Swapping side chains on a minibinder for an HD domain protein

The binder covers a mostly helical surface of an HD domain-containing protein from Chromobacteriaceae, where leucines and alanines lie among charged side chains. It is a 65-residue minibinder with two helices joined by a loop, and its first helix makes most of the starting contacts.

Target sequence: MRQAIATLQQLYREHGARHYGEAVSQFDHAIQAATLARDAGCDDELTLAAFLHDVGHLLEHDGAQAMGGYGVMAHDKLARDYLLQQGFSPRLARLVGMHVEAKRYLCSVDPAYLAALSPASAATLGYQGGPMRADEADAFSRLPDLADILALRRLDEAAKDGGWSLDAADWVWPLMAAHLGSQRPAAWPA

Starting binder: MRRRREKVKRFLEKLAEIFEVAINRAKRNGRNSGNRERIAKRLKKATERMWAAFQRRERRRRRRR

Predicted starting complex, target first:
Amino acid sequence: MRQAIATLQQLYREHGARHYGEAVSQFDHAIQAATLARDAGCDDELTLAAFLHDVGHLLEHDGAQAMGGYGVMAHDKLARDYLLQQGFSPRLARLVGMHVEAKRYLCSVDPAYLAALSPASAATLGYQGGPMRADEADAFSRLPDLADILALRRLDEAAKDGGWSLDAADWVWPLMAAHLGSQRPAAWPA
Amino acid sequence: MRRRREKVKRFLEKLAEIFEVAINRAKRNGRNSGNRERIAKRLKKATERMWAAFQRRERRRRRRR
Repeated sequence: MRQAIATLQQLYREHGARHYGEAVSQFDHAIQAATLARDAGCDDELTLAAFLHDVGHLLEHDGAQAMGGYGVMAHDKLARDYLLQQGFSPRLARLVGMHVEAKRYLCSVDPAYLAALSPASAATLGYQGGPMRADEADAFSRLPDLADILALRRLDEAAKDGGWSLDAADWVWPLMAAHLGSQRPAAWPA
Repeated sequence: MRRRREKVKRFLEKLAEIFEVAINRAKRNGRNSGNRERIAKRLKKATERMWAAFQRRERRRRRRR
């Protein structure tokens, strides 16, 4: 638990200033998404998912350990698996793991969304499988957590504002600690 | 701050638009009318919850003035 937070803090400290083709750094993107989620009344898991959704890019940058040196096409899956290993809830990890699929879905069903993608998100779409086929989109629409998945994708898109500077970023770590604490088994001697 | 509040409003408006698109897709492609109605109900409820939460936060902020 404390090790997971210390590791994440170090990842953002070492790699969070990188931009990866966007107008904002990785850290600014994360805190913008989380701040927007909190302000909009999202629950703690969705708020933390918004903060962590691109953490796979930070792992991929150090990537010899997880995926080798090739491709970022699975950063959402890498992040999902990492977060589960660190003790985050299955719901939070799943939301993170679906945020690229949400892009594929929206590109399939909403032409205005496709036209409005950031340059980096548009450039990577083909490597990620392109817009969903009709059968994929039908299955996606039946997911019980569709609303949360789409909300996370929207937070991702809205968190790319180079003119939005956020000074207070420390609140996310206590929230994360509370979440991780809630995920430990209530066993001994509970 | 006015800019931060406007970002939340914009996010919620865009999310509602996305939910409408998803509902319309489900209606058009639905093989089971019960599934379409279920999806629409869930997405509309999610939208209402987020707007209510936003309004509660705005009310608390105003009281601190």

All structures and outcomes here are model predictions, so experiments might show something different. Each trial makes swaps in the binder and is compared with the reference, the best design up to that point.

1. Does K7V/K14R/F19Q/R25L improve predicted binding? No, it is a large regression, and the starting design remains the reference. The variant cannot be placed reliably, so only the old contacts offer clues. The binder's Lys7 and Arg25 form salt bridges with the target's Asp161 and Asp138, its Lys14 rests against Arg154, and its Phe19 covers Ala147 and Leu150. Losing both bridges and putting a polar group on that nonpolar patch could each contribute.

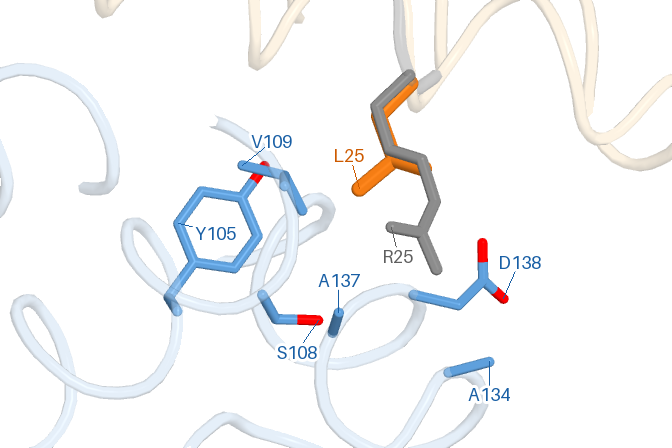
R25L near the target's Tyr105, Val109 and Asp138, with the old side chain gray, the new one orange and target residues blue. Only one of the repeated predictions is pictured each time, with dashes for its possible hydrogen bonds; the text follows the consensus of the predictions, so the two can differ.

2. Does R3E/N35E raise, lower or preserve predicted binding? It raises it, and both swaps enter the reference. On the binder's second helix, Asn35 only grazes the target's Arg142, whereas Glu35 lies against it and forms a salt bridge. Glu3 gives up the bonds that Arg3 makes to the target's Asp161 and Gly163 backbone. The new charge pair is the likelier source of the gain, though neither swap is tested alone.

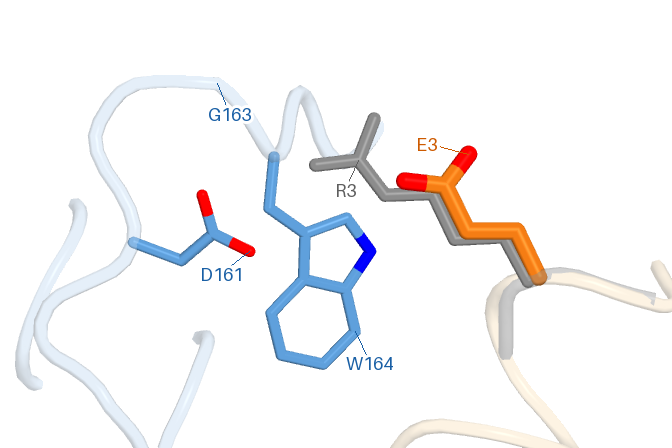
R3E beside the target's Asp161, Gly163 and Trp164.

3. Is F19L/A22G/R42S/L43K good or bad news for predicted binding? It is very bad news, and the swaps are dropped. No dependable arrangement of the complex emerges. In the reference, the binder's Phe19 and Leu43 together cover the target's Leu146, Ala147 and Leu150, with Ala22 at the edge and Arg42 against the target's Pro144. Shrinking that cover and adding a charge probably suits this greasy patch poorly, and glycine may also loosen the first helix.

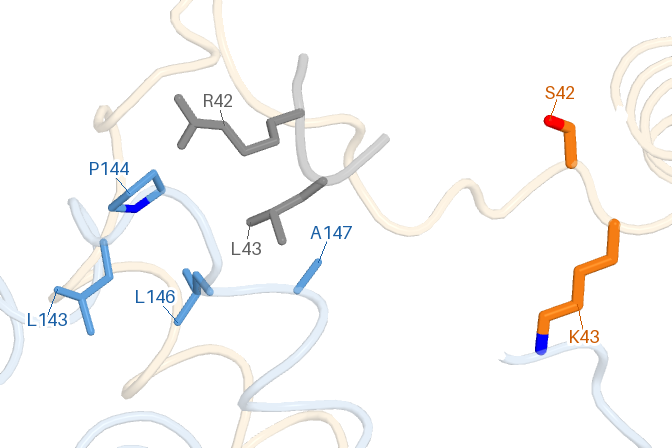
L43K and R42S laid onto the earlier pose, near the target's Pro144, Leu146 and Ala147.

4. How does K14S/V21W/A22F/F54I affect the binder's modelled hold? The hold is greatly reduced, so the reference stands. The variant's position is too uncertain to read contacts from. In the reference, the binder's Val21 meets the target's Val109 and Asp110, and its Ala22 sits by Tyr105, Leu146 and Leu150. Two large rings may not fit there. Shortening the binder's Lys14, which lies along the target's Arg154, or changing its peripheral Phe54 could also matter.

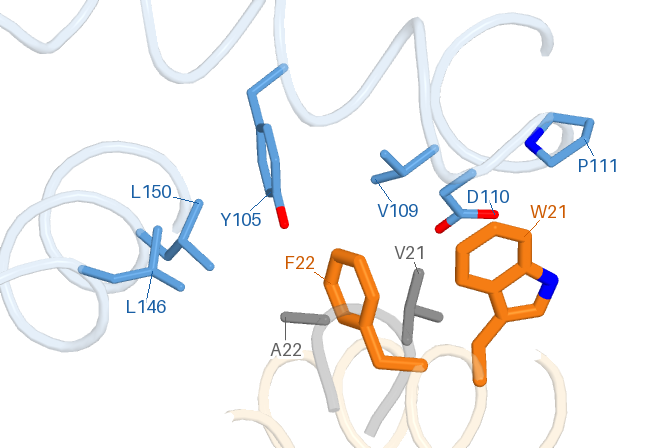
V21W and A22F near the target's Tyr105, Val109, Asp110 and Leu150.

5. Would E35L/R57K be expected to bind better or worse than the reference? Worse, and it is set aside. The binder's Leu35 still touches the target's Arg142 but cannot pair with its charge, a plausible reason for the decline. Near the end of the second helix, Lys57 meets the target's Gly41, whereas Arg57 meets Arg38 and Asp39. The salt bridge from the binder's Arg25 to the target's Asp138 also disappears.

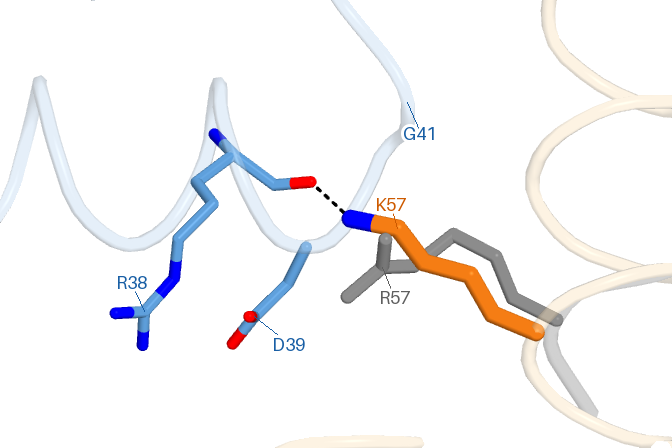
R57K near the target's Arg38, Asp39 and Gly41.

6. Is V21I/I39K predicted to make the binder stickier? No, much less sticky, and neither swap is kept. The binder's Ile21 retains Val21's contact with the target's Asp110 but loses Val109. Lys39, like the isoleucine it replaces, lies against the target's Arg142, now putting one positive charge beside another. The binder's Glu35 also loses its bridge to that arginine, so the lysine may be disrupting the pair.

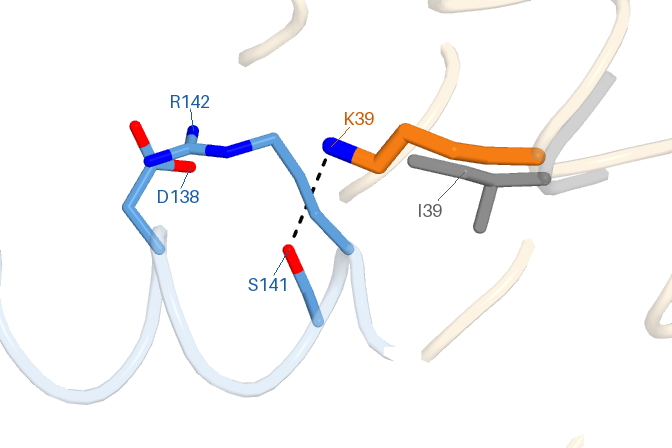
I39K beside the target's Asp138, Ser141 and Arg142.

7. Does R25H/R49K represent an improvement in predicted binding? Yes, and it becomes the reference. The binder's Arg25 touches the target's Val109 and bonds to Asp138 and the Ala134 backbone. His25 trades those bonds for a hydrogen bond to the target's Tyr105 and nestles among Tyr105, Val109 and Ala137. A compact polar ring seems to suit this partly nonpolar site. Binder position 49 has no lasting target contact either way, making the histidine the probable contributor.

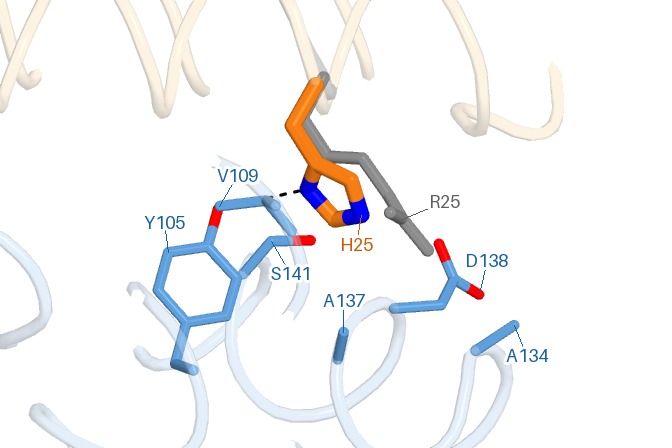
R25H among the target's Tyr105, Val109, Ala137 and Asp138.

8. Is predicted binding raised, lowered or preserved by F11M/L43Q? It is lowered sharply, and the variant is discarded. The binder's Phe11 spans the target's Ala40, Arg154 and Leu155, but Met11 no longer reaches Ala40. On the second helix, Leu43 covers the target's Leu146 and Ala147, while polar Gln43 keeps only Leu146. Both swaps thin the nonpolar packing, which may explain the loss.

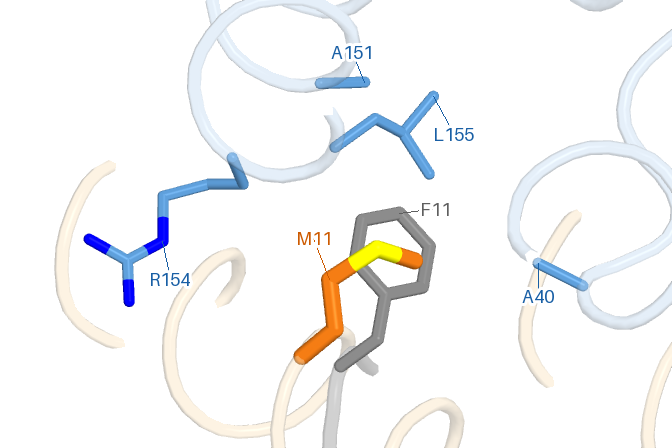
F11M near the target's Ala40, Arg154 and Leu155.

9. What kind of news is K7I/R57K for predicted binding? Neither good nor bad, so the reference is unchanged. The binder's Ile7 stays against the target's Trp164 but lacks Lys7's salt bridge to Asp161. Lys57 keeps Arg57's contact with the target's Asp39 without its hydrogen bond to the Arg38 backbone. Both bonds look dispensable here, though new contacts from the binder's Met1 and Arg4 to the target's Ser165 may compensate.

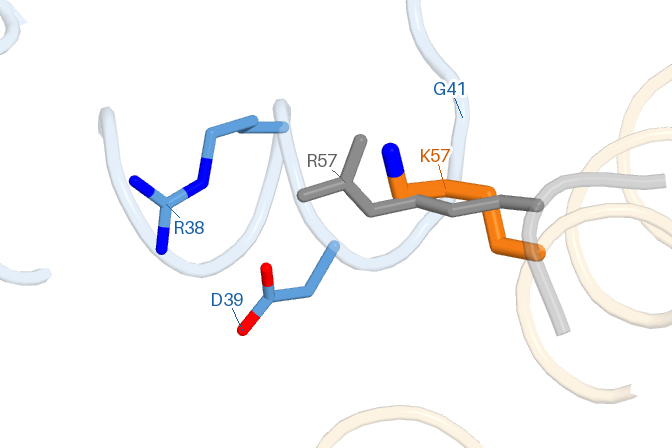
R57K alongside the target's Arg38, Asp39 and Gly41.

10. What does L15E/A53Y do to the binder's predicted hold? It weakens the hold, and the swaps are left behind. The binder's Leu15 rests on the target's Ala151 and Arg154, whereas Glu15 hardly reaches either and forms no salt bridge with the arginine. Tyr53 adds the target's Ala40 to the Gly41 contact of Ala53. The leucine's lost packing probably outweighs that addition.

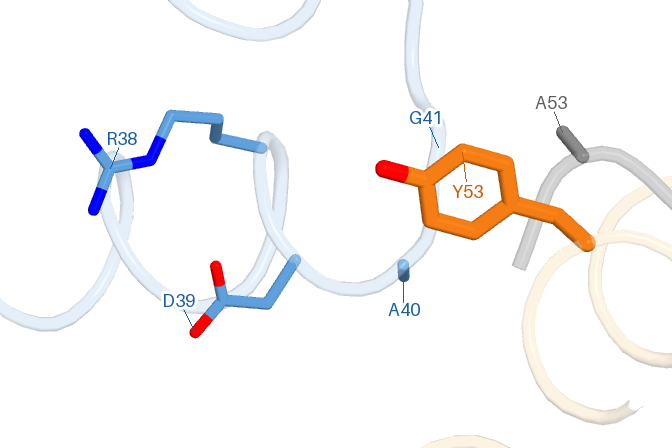
A53Y beside the target's Asp39, Ala40 and Gly41.

11. Is F11Y/A22S modelled to bind better or worse than the reference? Far worse, and it goes no further. The binder shifts on the target. Its Tyr11 only brushes the target's Arg154 and Ala158, abandoning Phe11's place against Ala40 and Leu155. Ser22 loses even the light contacts of Ala22, and the binder's His25 no longer bonds to the target's Tyr105. Each swap adds a hydroxyl, which these largely nonpolar sites may accommodate poorly.

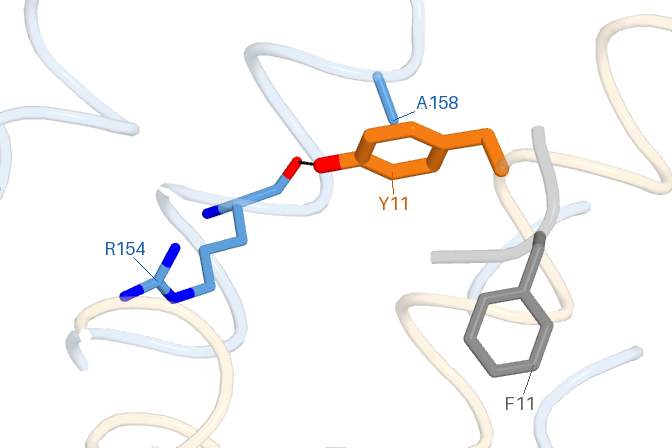
F11Y near the target's Arg154 and Ala158, with the old binder laid onto the new pose.

12. Is A26M/N29A/A46M/R57K expected to be stickier toward the target? Yes, and all four swaps are carried forward. The binder's Met26 reaches the target's Ser141, and its Met46 lies across Ala147 and Ala151, where the alanines make little or no contact. Ala29 gives up a faint touch on the target's Asp138, and Lys57 hydrogen-bonds to the backbone of Asp39 instead of Arg38. The methionines plausibly help by filling gaps. R57K also appears in a worse variant and a neutral one, so its own effect is unclear.

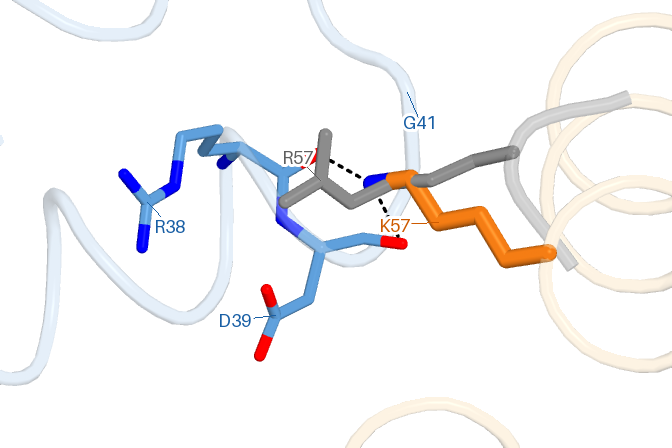
R57K next to the target's Arg38, Asp39 and Gly41.

13. Is I18V/K45A an improvement in predicted binding? No, it is about level with the reference and is not adopted. The binder's Val18 touches the same target residues as Ile18, namely Leu106, Leu150 and Arg154, so a slightly smaller branched side chain apparently suffices. Binder position 45 makes no persistent target contact as either lysine or alanine.

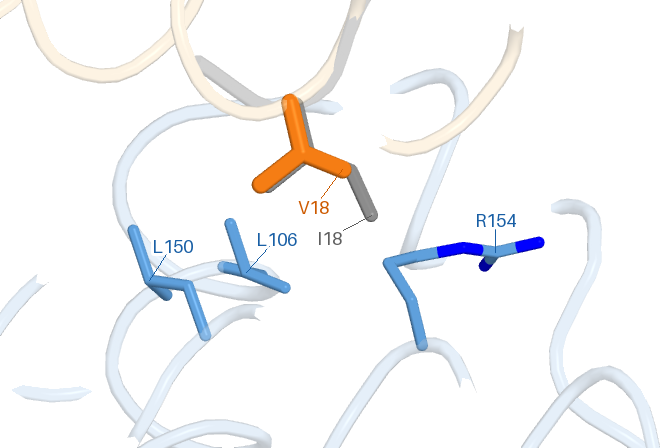
I18V against the target's Leu106, Leu150 and Arg154.

14. Does R31D/M46L raise, lower or preserve computed binding? It lowers it greatly, and the reference stays. From the binder's loop, Arg31 forms a salt bridge with the target's Asp138 and hydrogen-bonds to its backbone and to Ser141. Asp31 does none of this and may be repelled by that aspartate. Leu46 loses Met46's contacts with the target's Ala147 and Ala151. The binder also shifts and its Glu35 bridge breaks, and either swap could be responsible.

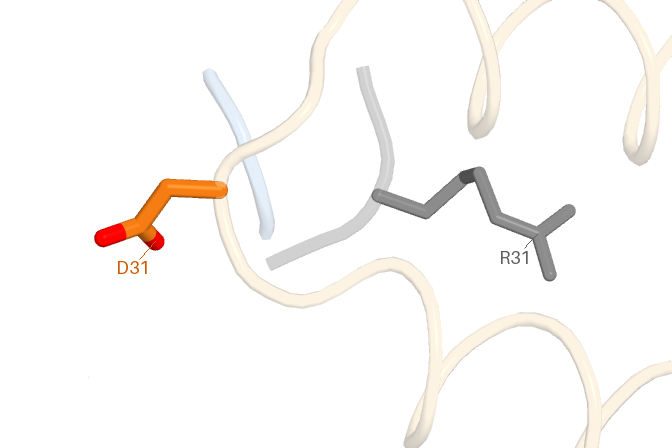
R31D with the old binder laid onto the new pose, where no target residue is close enough to be drawn.

15. Does K7N/H25R/E35F/K57R bring good or bad news for predicted binding? Very bad news, and none of it is retained. The binder's Asn7 and Phe35 still touch the target's Trp164 and Arg142, respectively, but the bridges to Asp161 and Arg142 are gone from these positions. Arg25 regains the target's Asp138 at the expense of Tyr105 and Ala137, and Arg57 pairs with Asp39. Undoing the favorable-looking contacts at binder positions 25 and 35 probably costs more than the new bridges return.

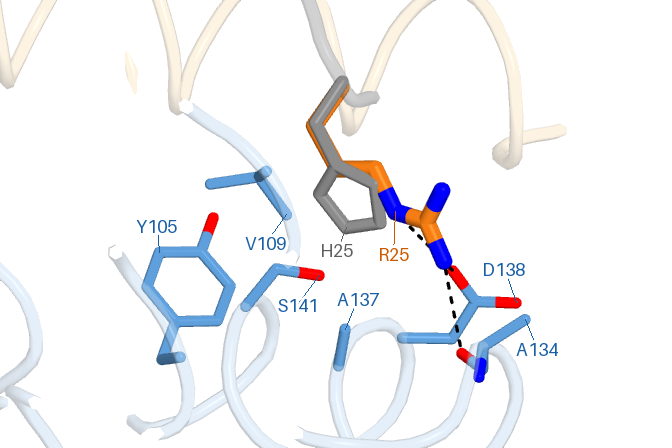
H25R among the target's Tyr105, Val109, Ala137 and Asp138.

16. Does R42K/L43M change how firmly the binder is predicted to hold on? No, the hold is about the same, and the reference is kept. The binder's Lys42 hydrogen-bonds to the backbone of the target's Pro144, which Arg42 only skims. Met43 covers the target's Leu146 as well as the Ala147 that Leu43 touches. These additions bring no evident gain, but methionine seems to preserve the nonpolar character that lysine and glutamine lack at this position.

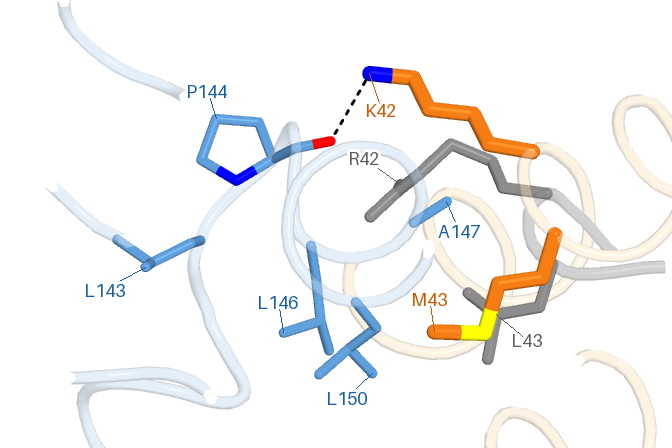
L43M and R42K near the target's Pro144, Leu146 and Ala147.

The best design overall comes from trial 12 and carries R3E/R25H/A26M/N29A/N35E/A46M/R49K/R57K. Its interface is modelled with confidence, and its predicted binding is far better than that of the starting design.

Final binder: MRERREKVKRFLEKLAEIFEVAINHMKRAGRNSGERERIAKRLKKMTEKMWAAFQRKERRRRRRR

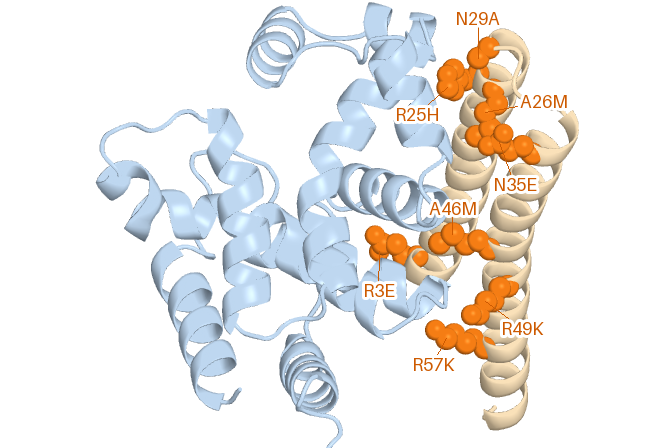
The whole final complex, with the target pale blue, the binder pale orange and the side chains that differ from the start as orange spheres.

What does this target want from a binder? Since the swaps come in groups, each preference is an inference. The predictions favor a nonpolar core on the first helix: Phe11 against the target's Leu36, Ala40, Arg154 and Leu155, Leu15 on Ala151, isoleucine or valine at 18, and Phe19 over Ala147 and Leu150. On the second helix they favor leucine or methionine at 43 and methionine at 46, both facing the target's Ala147.

Around that core, they favor the binder's His25 bonding to the target's Tyr105, Met26 reaching Ser141, Arg31 pairing with Asp138, and Glu35 pairing with Arg142. The salt bridges from binder positions 3 and 7 to the target's Asp161 each appear more negotiable.

The predictions argue against charged or polar replacements at binder positions 11, 15, 19 and 43, changes to the small Val21 and Ala22, a positive charge at 39, and loss of the charge at 31 or 35.